Interviewer: What surface of the target does the binder cover?

Designer: An exposed β-strand, with neighbouring helices and loops, on a thioredoxin-like fold domain-containing protein from Flavobacteriaceae. The structures and binding outcomes here are all predictions, with no measured affinities behind them.

Interviewer: The target sequence, possibly one domain of the protein, is: MLLDFTGWACVNCRKMEENVWSQPDVFLLLNEDFVIISLYIDDRNELPDEMQFNFQYPNGRIKTIKTIGEKWATFQSLNFSSASQPYYVLLSADGTLLNSPVQYTDTDTYKSWLQSGLKKFKENKISSQGYAF

The starting design, an 81-residue minibinder, is: ELPRFVLKVNGNSIEVSGKANAKHAKAVFSFIKNLYPGYDAEPKDESDRKKYVVLYKDGKKIYIYFEFDDDNDVTIKVERD

Modelled complex:
């Protein structure tokens, strides 16, 4: 699956969608072989009160997470050490990283990145059908 | 044009809304389950076209609904009790 850390006000995210995702080869890969999960890190809509929480960063700072965007931005920072928009992550179904995450890039790089992640997914599926764990 | 899942708030719950090919449902379920570590999962059937999984921990429940249409595409929703 493809995690798409994106934003409502993100110009480069729209450029990726309009200029890279739209290219026939990339579009076919995304449509046929991937599940896109878009996480809007600038979404200002509030979480329900019971879903809001205090989060302590490694530097000791405490922030109350009140919005959908803050939740996903915190998730991005904790798991991938990034606050970039756009930011793309390839995961297997069990949450294994399938390639190094990428930011804004060109069509040829993005296509090769998707293909390499898909290849690793197929290799991991064979080895992880395991009765090894 | 590309089908994708968007996470949003619906009332008192976080909802993952989207429609995609049914073969993607397991991947989406696995992603959602990883957002709730330590929850136990219990699959349920509601009808031939509606299935759901209950994630539960310490009296808390999270419902993941799968609804299949005539084209065998799936809609997935996540609701918190």

Each round alters the incumbent, the best design so far. What comes of V9A, I14L and A27I together?

Designer: They are predicted to stabilize the complex, and all carry forward. On the binder's first strand, Ala9 keeps the target's Ile68 but lets go of Pro48. On the second, Leu14 keeps the target's Met51 but loses Lys71. In the helix, Ile27 rests against the target's Met1 and Val35, which alanine only grazed. Filling that hydrophobic gap may help, though no substitution is isolated.

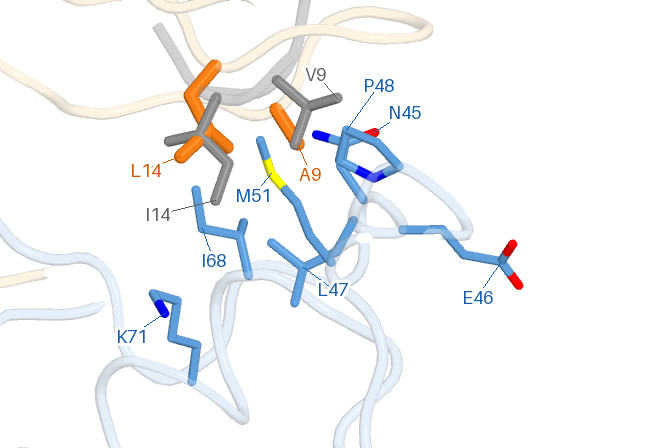
V9A and I14L near the target's Pro48, Met51, Ile68 and Lys71, with old side chains gray, new ones orange and target residues blue. Dashes in these pictures mark polar contacts in a single prediction; only those that persist from model to model count as bonds in the text.

Interviewer: What about L7I, G11P, F31H and R80Y?

Designer: The calculation disfavors them. The binder's helical Phe31 lay among the target's Met1, Leu3, Ile37, Leu39, Trp72 and Phe75, whereas histidine reaches only Met1 and Ala93. A polar ring plausibly suits that oily patch poorly, but the blame may be shared. Binder Ile7 adds contacts with the target's Ile37, Leu39 and Ile68, Pro11 stays peripheral, and Tyr80 trades the target's Glu50 for Met51.

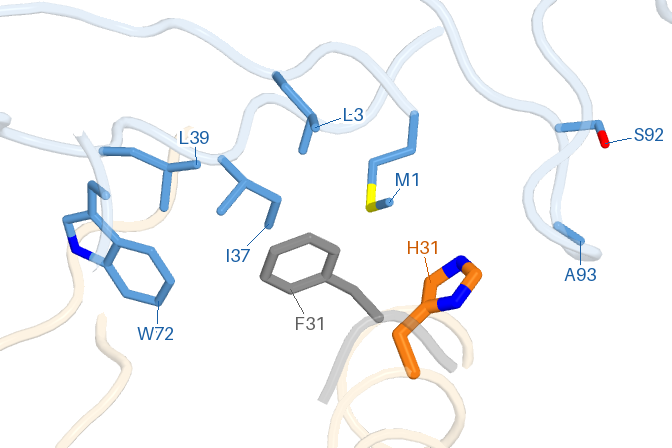
F31H with the target's Met1, Leu3, Ile37, Leu39, Trp72 and Ala93.

Interviewer: And R4F alone?

Designer: It is predicted to destabilize the complex severely, leaving no reliable placement for the binder. Arg4, in the binder's opening loop, forms salt bridges with the target's Asp4 and Glu17 and hydrogen bonds with Ser38 and Tyr40. Phenylalanine can supply neither, which probably explains the loss.

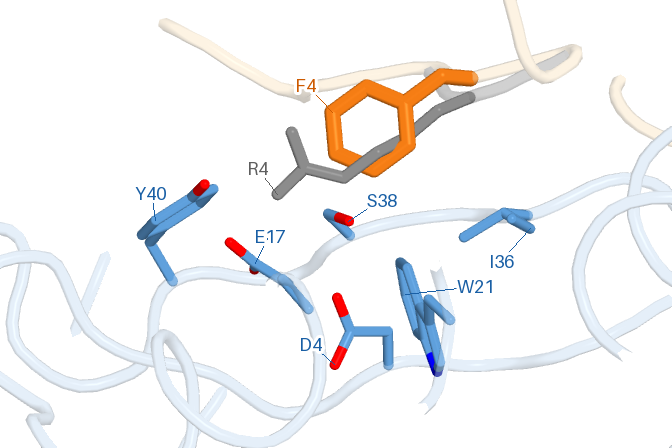
R4F with the target's Asp4, Glu17, Ser38 and Tyr40.

Interviewer: How does L2I fare?

Designer: It is strongly disfavored, and the binder's position becomes uncertain. Leu2, in the same loop, nestles against the target's Phe27, Leu30, Asn31 and Ile36. Isoleucine is just as hydrophobic but branches next to the backbone, so I suspect a mismatch of shape.

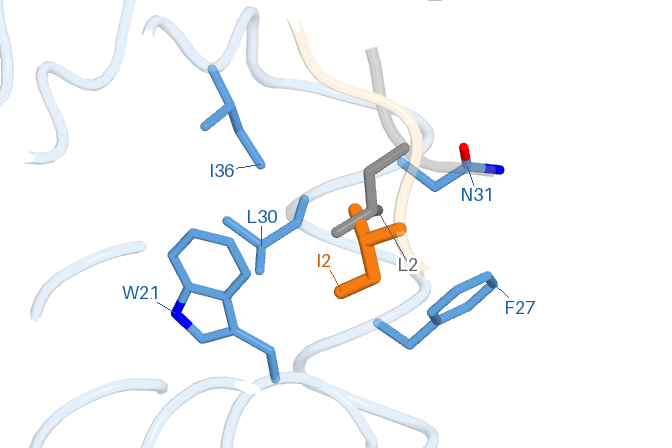
L2I with the target's Phe27, Leu30, Asn31 and Ile36.

Interviewer: What does R80V do?

Designer: The calculation favors it, and it joins the incumbent. On the binder's last strand, arginine touched the target's Glu50 without a salt bridge. Valine keeps that contact and adds Met51. A compact, strand-friendly hydrophobic residue seems to suit the spot, even though the binder's Arg4 loses its bridge to the target's Asp4.

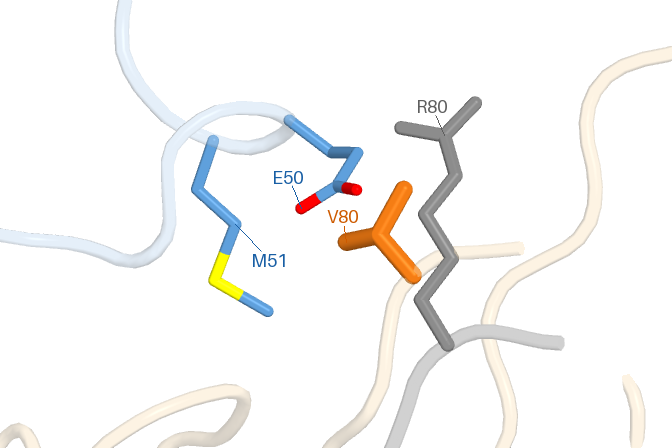
R80V beside the target's Glu50 and Met51.

Interviewer: Next come E1Q, L2P, N12K and H24K.

Designer: These are predicted to stabilize the complex, and all are kept. Binder Gln1 meets the target's Glu17, which glutamate might have repelled. Pro2 gains the target's Trp21 and gives up Asn31. In the binder's helix, Lys24 keeps the target's Val35 and adds a hydrogen bond to the backbone of Asn31, while Lys12 stays marginal. The binder's Arg4 regains the target's Asp4, although its hydrogen bond to Tyr40 goes, as does binder Pro3's backbone bond to Ile36. The credit belongs to the group.

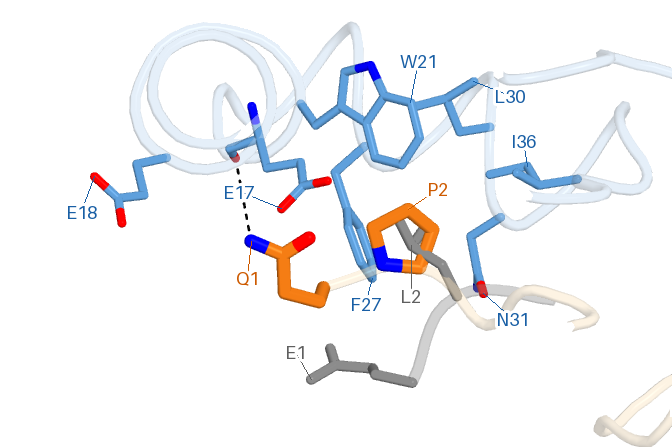
L2P and E1Q with the target's Glu17, Trp21, Phe27, Leu30 and Ile36.

Interviewer: What happens with Q1L, G11F, K23Q and V80H?

Designer: The calculation disfavors them heavily, and the contacts don't say why. Binder Leu1 still meets the target's Glu17, Phe11 only brushes Pro48, and His80 retains Glu50 and Met51. Gln23 even removes a positive charge near the target's Lys125. Elsewhere, the binder's Leu7 slips off the target's Ile68, and Leu14 off Leu47 and Pro48.

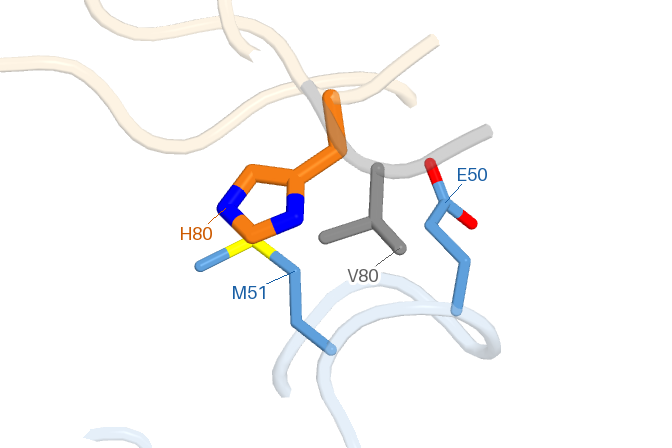
V80H beside the target's Glu50 and Met51.

Interviewer: And R4Y?

Designer: A large destabilization is predicted. Tyrosine keeps only the target's Ile36, losing the salt bridges to Asp4 and Glu17 and the contacts with Trp21 and Ser38. Taken with phenylalanine, this suggests the acidic site wants a positive charge, despite the target's nearby Arg14.

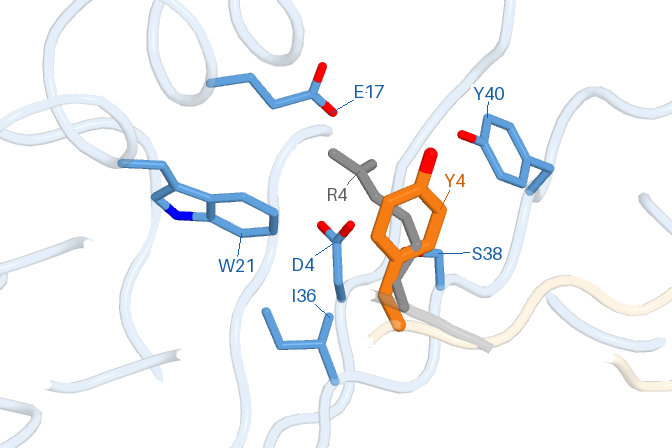
R4Y with the target's Asp4, Glu17, Trp21 and Ile36.

Interviewer: How about G11Y, L14W and F31V?

Designer: The set is strongly disfavored, with no dependable bound arrangement. Tryptophan may crowd the place where binder Leu14 meets the target's Leu47, Pro48 and Met51, and valine may underfill the hydrophobic patch beneath binder Phe31. Tyrosine also replaces a flexible loop glycine. Any of these could be responsible.

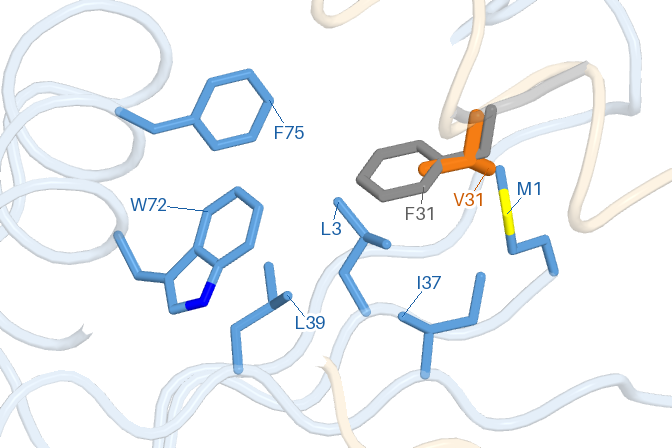
F31V with the target's Met1, Leu3, Ile37, Trp72 and Phe75.

Interviewer: What is the result for N34S?

Designer: It is predicted to destabilize the complex greatly. The binder's helical Asn34 only skims the target's Ala93, and serine makes no lasting contact. Farther off, binder Phe5 loses the target's Ile37, Leu7 loses Ile68 and Val78 loses Met51, although Ala9 gains Ile68 and Phe31 gains Leu39. The local contacts don't explain so large an effect.

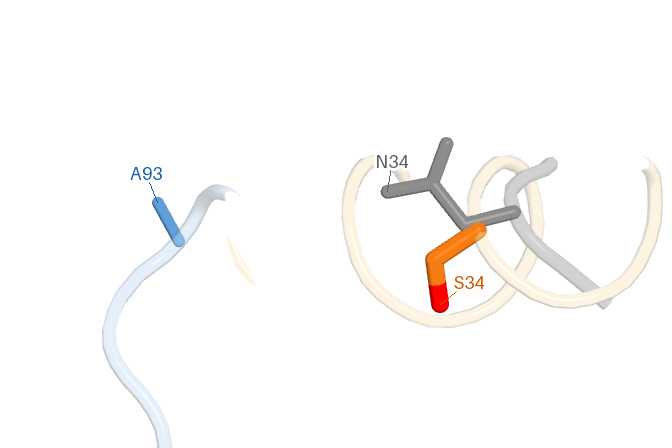
N34S near the target's Ala93.

Interviewer: And K23L?

Designer: The calculation is essentially indifferent, so the incumbent stays. Leucine removes the binder helix's positive charge near the target's Lys125 without finding a partner, and binder Ser30 gains a hydrogen bond to the backbone of the target's Ala93. That repulsion apparently costs little.

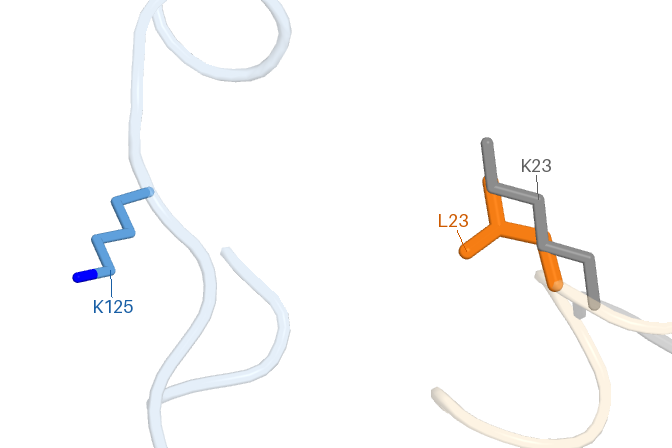
K23L near the target's Lys125.

Interviewer: What does F31L give?

Designer: It is sharply disfavored, and the binder cannot be placed with confidence. Leucine is hydrophobic too, but presumably cannot span the target's Met1, Leu3, Ile37, Trp72 and Phe75 as the broad, flat phenyl ring does.

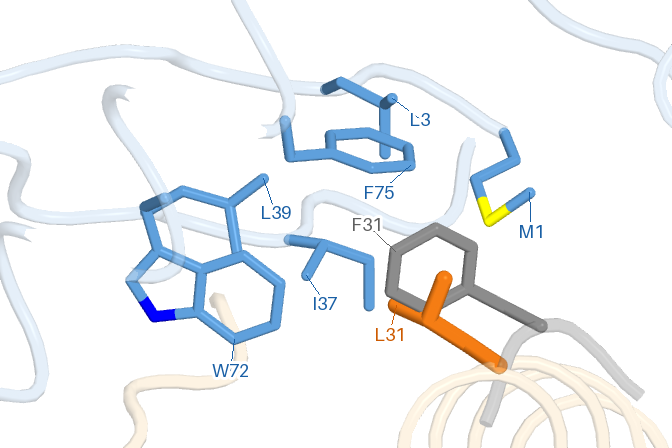
F31L with the target's Met1, Leu3, Ile37, Trp72 and Phe75.

Interviewer: And F31I?

Designer: It too is predicted to destabilize the complex severely, again without a trustworthy binding mode. With leucine and isoleucine each tested alone, hydrophobicity seems insufficient here. The target's patch appears to want a large nonpolar ring, which also fits the rounds containing histidine and valine.

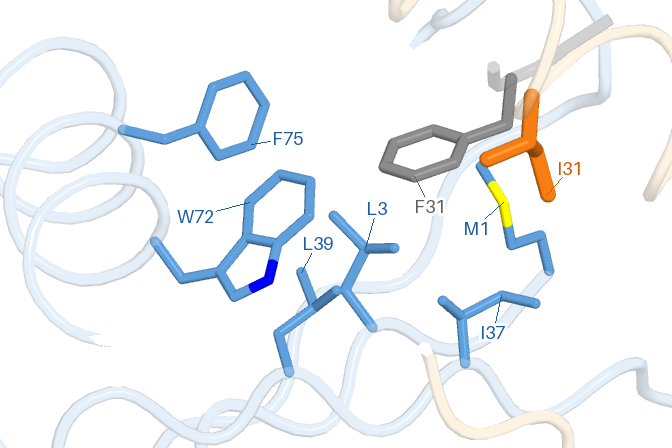
F31I with the target's Met1, Leu3, Ile37, Trp72 and Phe75.

Interviewer: How does L35P turn out?

Designer: The calculation strongly disfavors it and settles on no clear placement. Binder Leu35, a helical turn beyond Phe31, lies against the target's Trp72 and Phe75. Proline is shorter and lacks the backbone hydrogen a helix needs, so it could spoil both the contact and the helix.

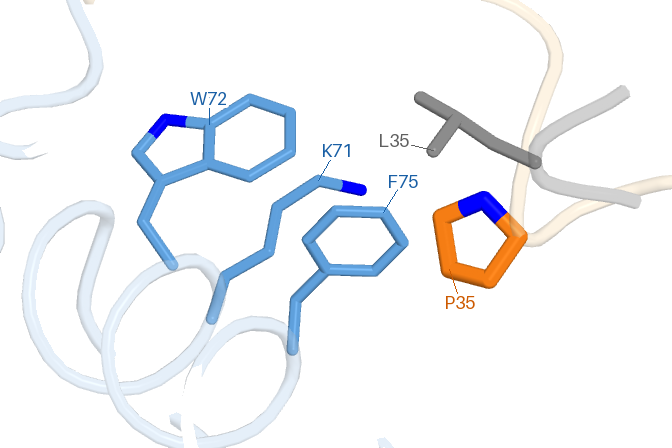
L35P beside the target's Lys71, Trp72 and Phe75.

Interviewer: What about P2L, S30N and K33M?

Designer: Predicted stability is about unchanged, so none is kept. Binder Leu2 covers the target's Trp21, Phe27, Leu30 and Ile36 as proline does, and adds Asn31. In the binder's helix, Asn30 only grazes the target's Ala93, and Met33 has no consistent partner. Position 2 seems to accept both leucine and proline, neither of which has isoleucine's β-branch.

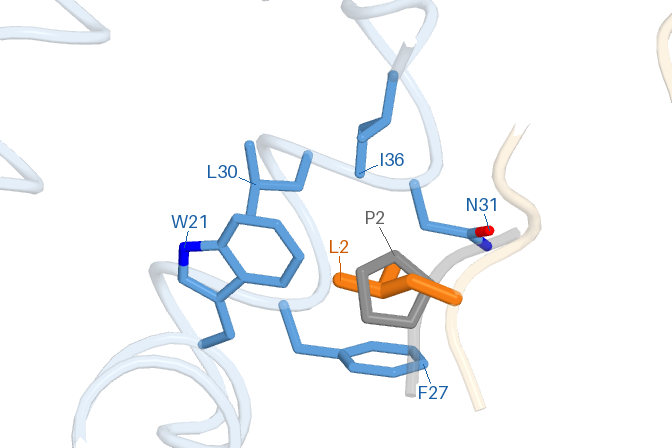
P2L with the target's Trp21, Phe27, Leu30, Asn31 and Ile36.

Interviewer: And L14I, E79D and V80I?

Designer: Together they are heavily disfavored. Binder Leu14 reached the target's Leu47, Pro48 and Met51, but isoleucine holds none of them. Asp79 loses a faint touch on the target's Met51, and Ile80 keeps Met51 but drops Glu50. This edge of the interface seems to loosen, though no single cause is isolated.

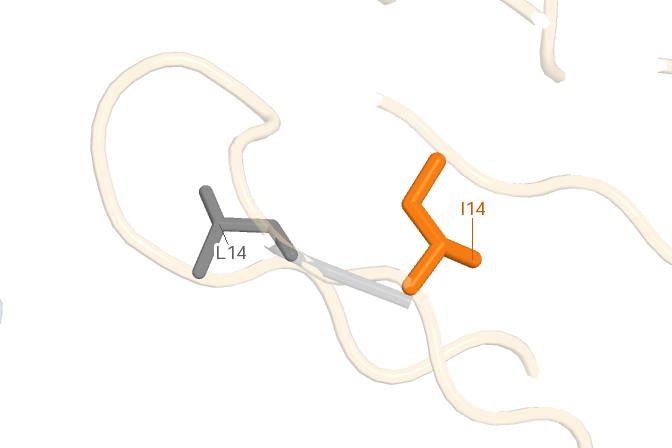
L14I, with the old binder laid onto the new pose and no target residue near enough to draw.

Interviewer: What does L7V do?

Designer: It is predicted to stabilize the complex and enters the incumbent. Valine keeps the target's Trp72 and releases Ile68. The binder's Leu14 now reaches the target's Ile68 and Lys71 while leaving Pro48, and binder Lys24 gains the target's Phe34. Binder Val6 loses the target's Tyr40, and Phe31 loses Trp72. Perhaps a smaller side chain that suits a strand lets its neighbours settle better.

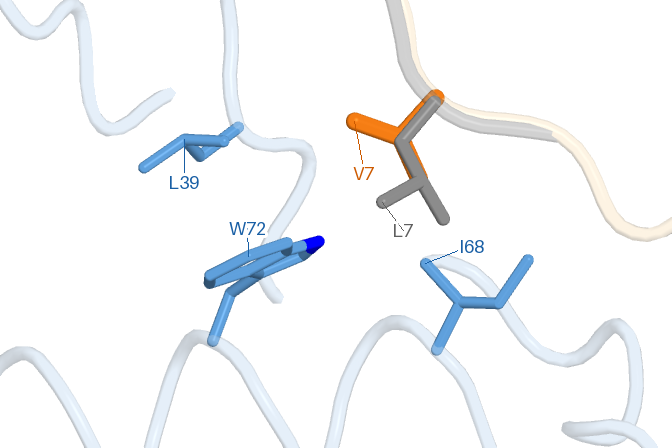
L7V with the target's Leu39, Ile68 and Trp72.

Interviewer: How do F5V, A9K and K23H fare?

Designer: The calculation disfavors them by a wide margin. On the binder's first strand, Val5 preserves the backbone hydrogen bonds to the target's Ile36 and Ser38 but loses phenylalanine's contacts with Val35 and Ile37. Binder Lys9 stays marginal and His23 has no firm partner, while Lys24 loses its bonds to the backbone of the target's Glu32 and Phe34. Strand pairing alone may be insufficient, though the cause could be shared.

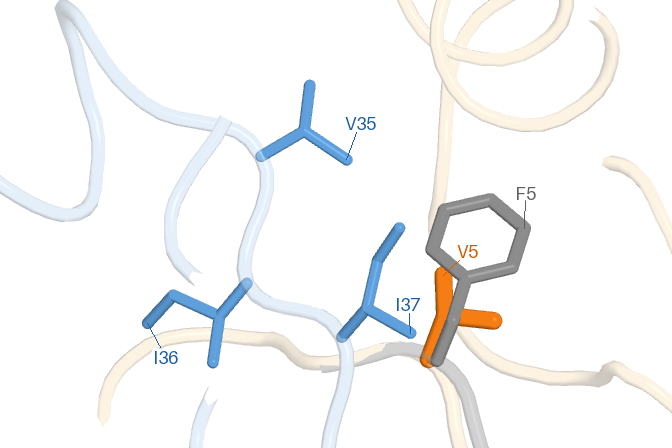
F5V against the target's Val35, Ile36 and Ile37.

Interviewer: And V7G, S13K and L35V?

Designer: They are predicted to destabilize the complex greatly. Binder Gly7 makes a backbone hydrogen bond with the target's Ser38 but loses Trp72. Binder Val35 also loses Trp72, keeping only Phe75. Lys13 finds no partner, and Leu14 comes away from the target's Leu47, Met51 and Lys71. Uncovering the tryptophan is a plausible cost, but it is not tested separately.

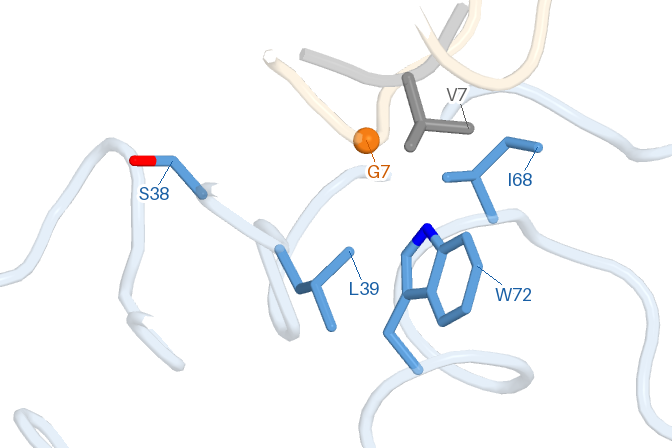
V7G with the target's Ser38, Leu39, Ile68 and Trp72.

Interviewer: Which design comes out best overall?

Designer: The one carrying E1Q, L2P, L7V, V9A, N12K, I14L, H24K, A27I and R80V. The calculation strongly favors it over the start, and its interface is predicted with confidence.

Its sequence is: QPPRFVVKANGKSLEVSGKANAKKAKIVFSFIKNLYPGYDAEPKDESDRKKYVVLYKDGKKIYIYFEFDDDNDVTIKVEVD

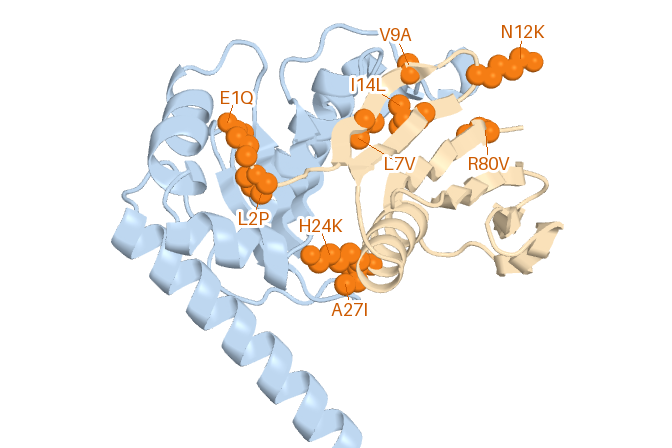
The whole final complex, with the target pale blue, the binder pale orange and side chains that differ from the start as orange spheres.

Interviewer: So what does this target want from a binder?

Designer: The predictions favor a strand that pairs with the target's Ile36 and Ser38, with hydrophobic cover beside it. Binder Phe5 provides both. Arginine at binder position 4 answers the target's Asp4 and Glu17, and proline or leucine at 2 fits the patch around Trp21 and Phe27.

From the binder's helix, they favor phenylalanine at 31 against the target's Met1, Leu3, Ile37 and Phe75, with leucine at 35 over Trp72 and Phe75. Compact valines are favored at 7, beside the target's Trp72, and at 80, beside Met51. The binder's Leu14 and Ile27 add hydrophobic cover, and its Lys24 bonds to the target's backbone, though each arrives only in a group.

The predictions advise against aromatics at binder position 4, isoleucine at 2, aliphatic replacements at 31, proline at 35 and, for unclear reasons, serine at 34. Removing the charge at 23 brings no predicted gain. Where the binder meets the target's hydrophobic patches, side-chain shape appears to matter as much as oiliness.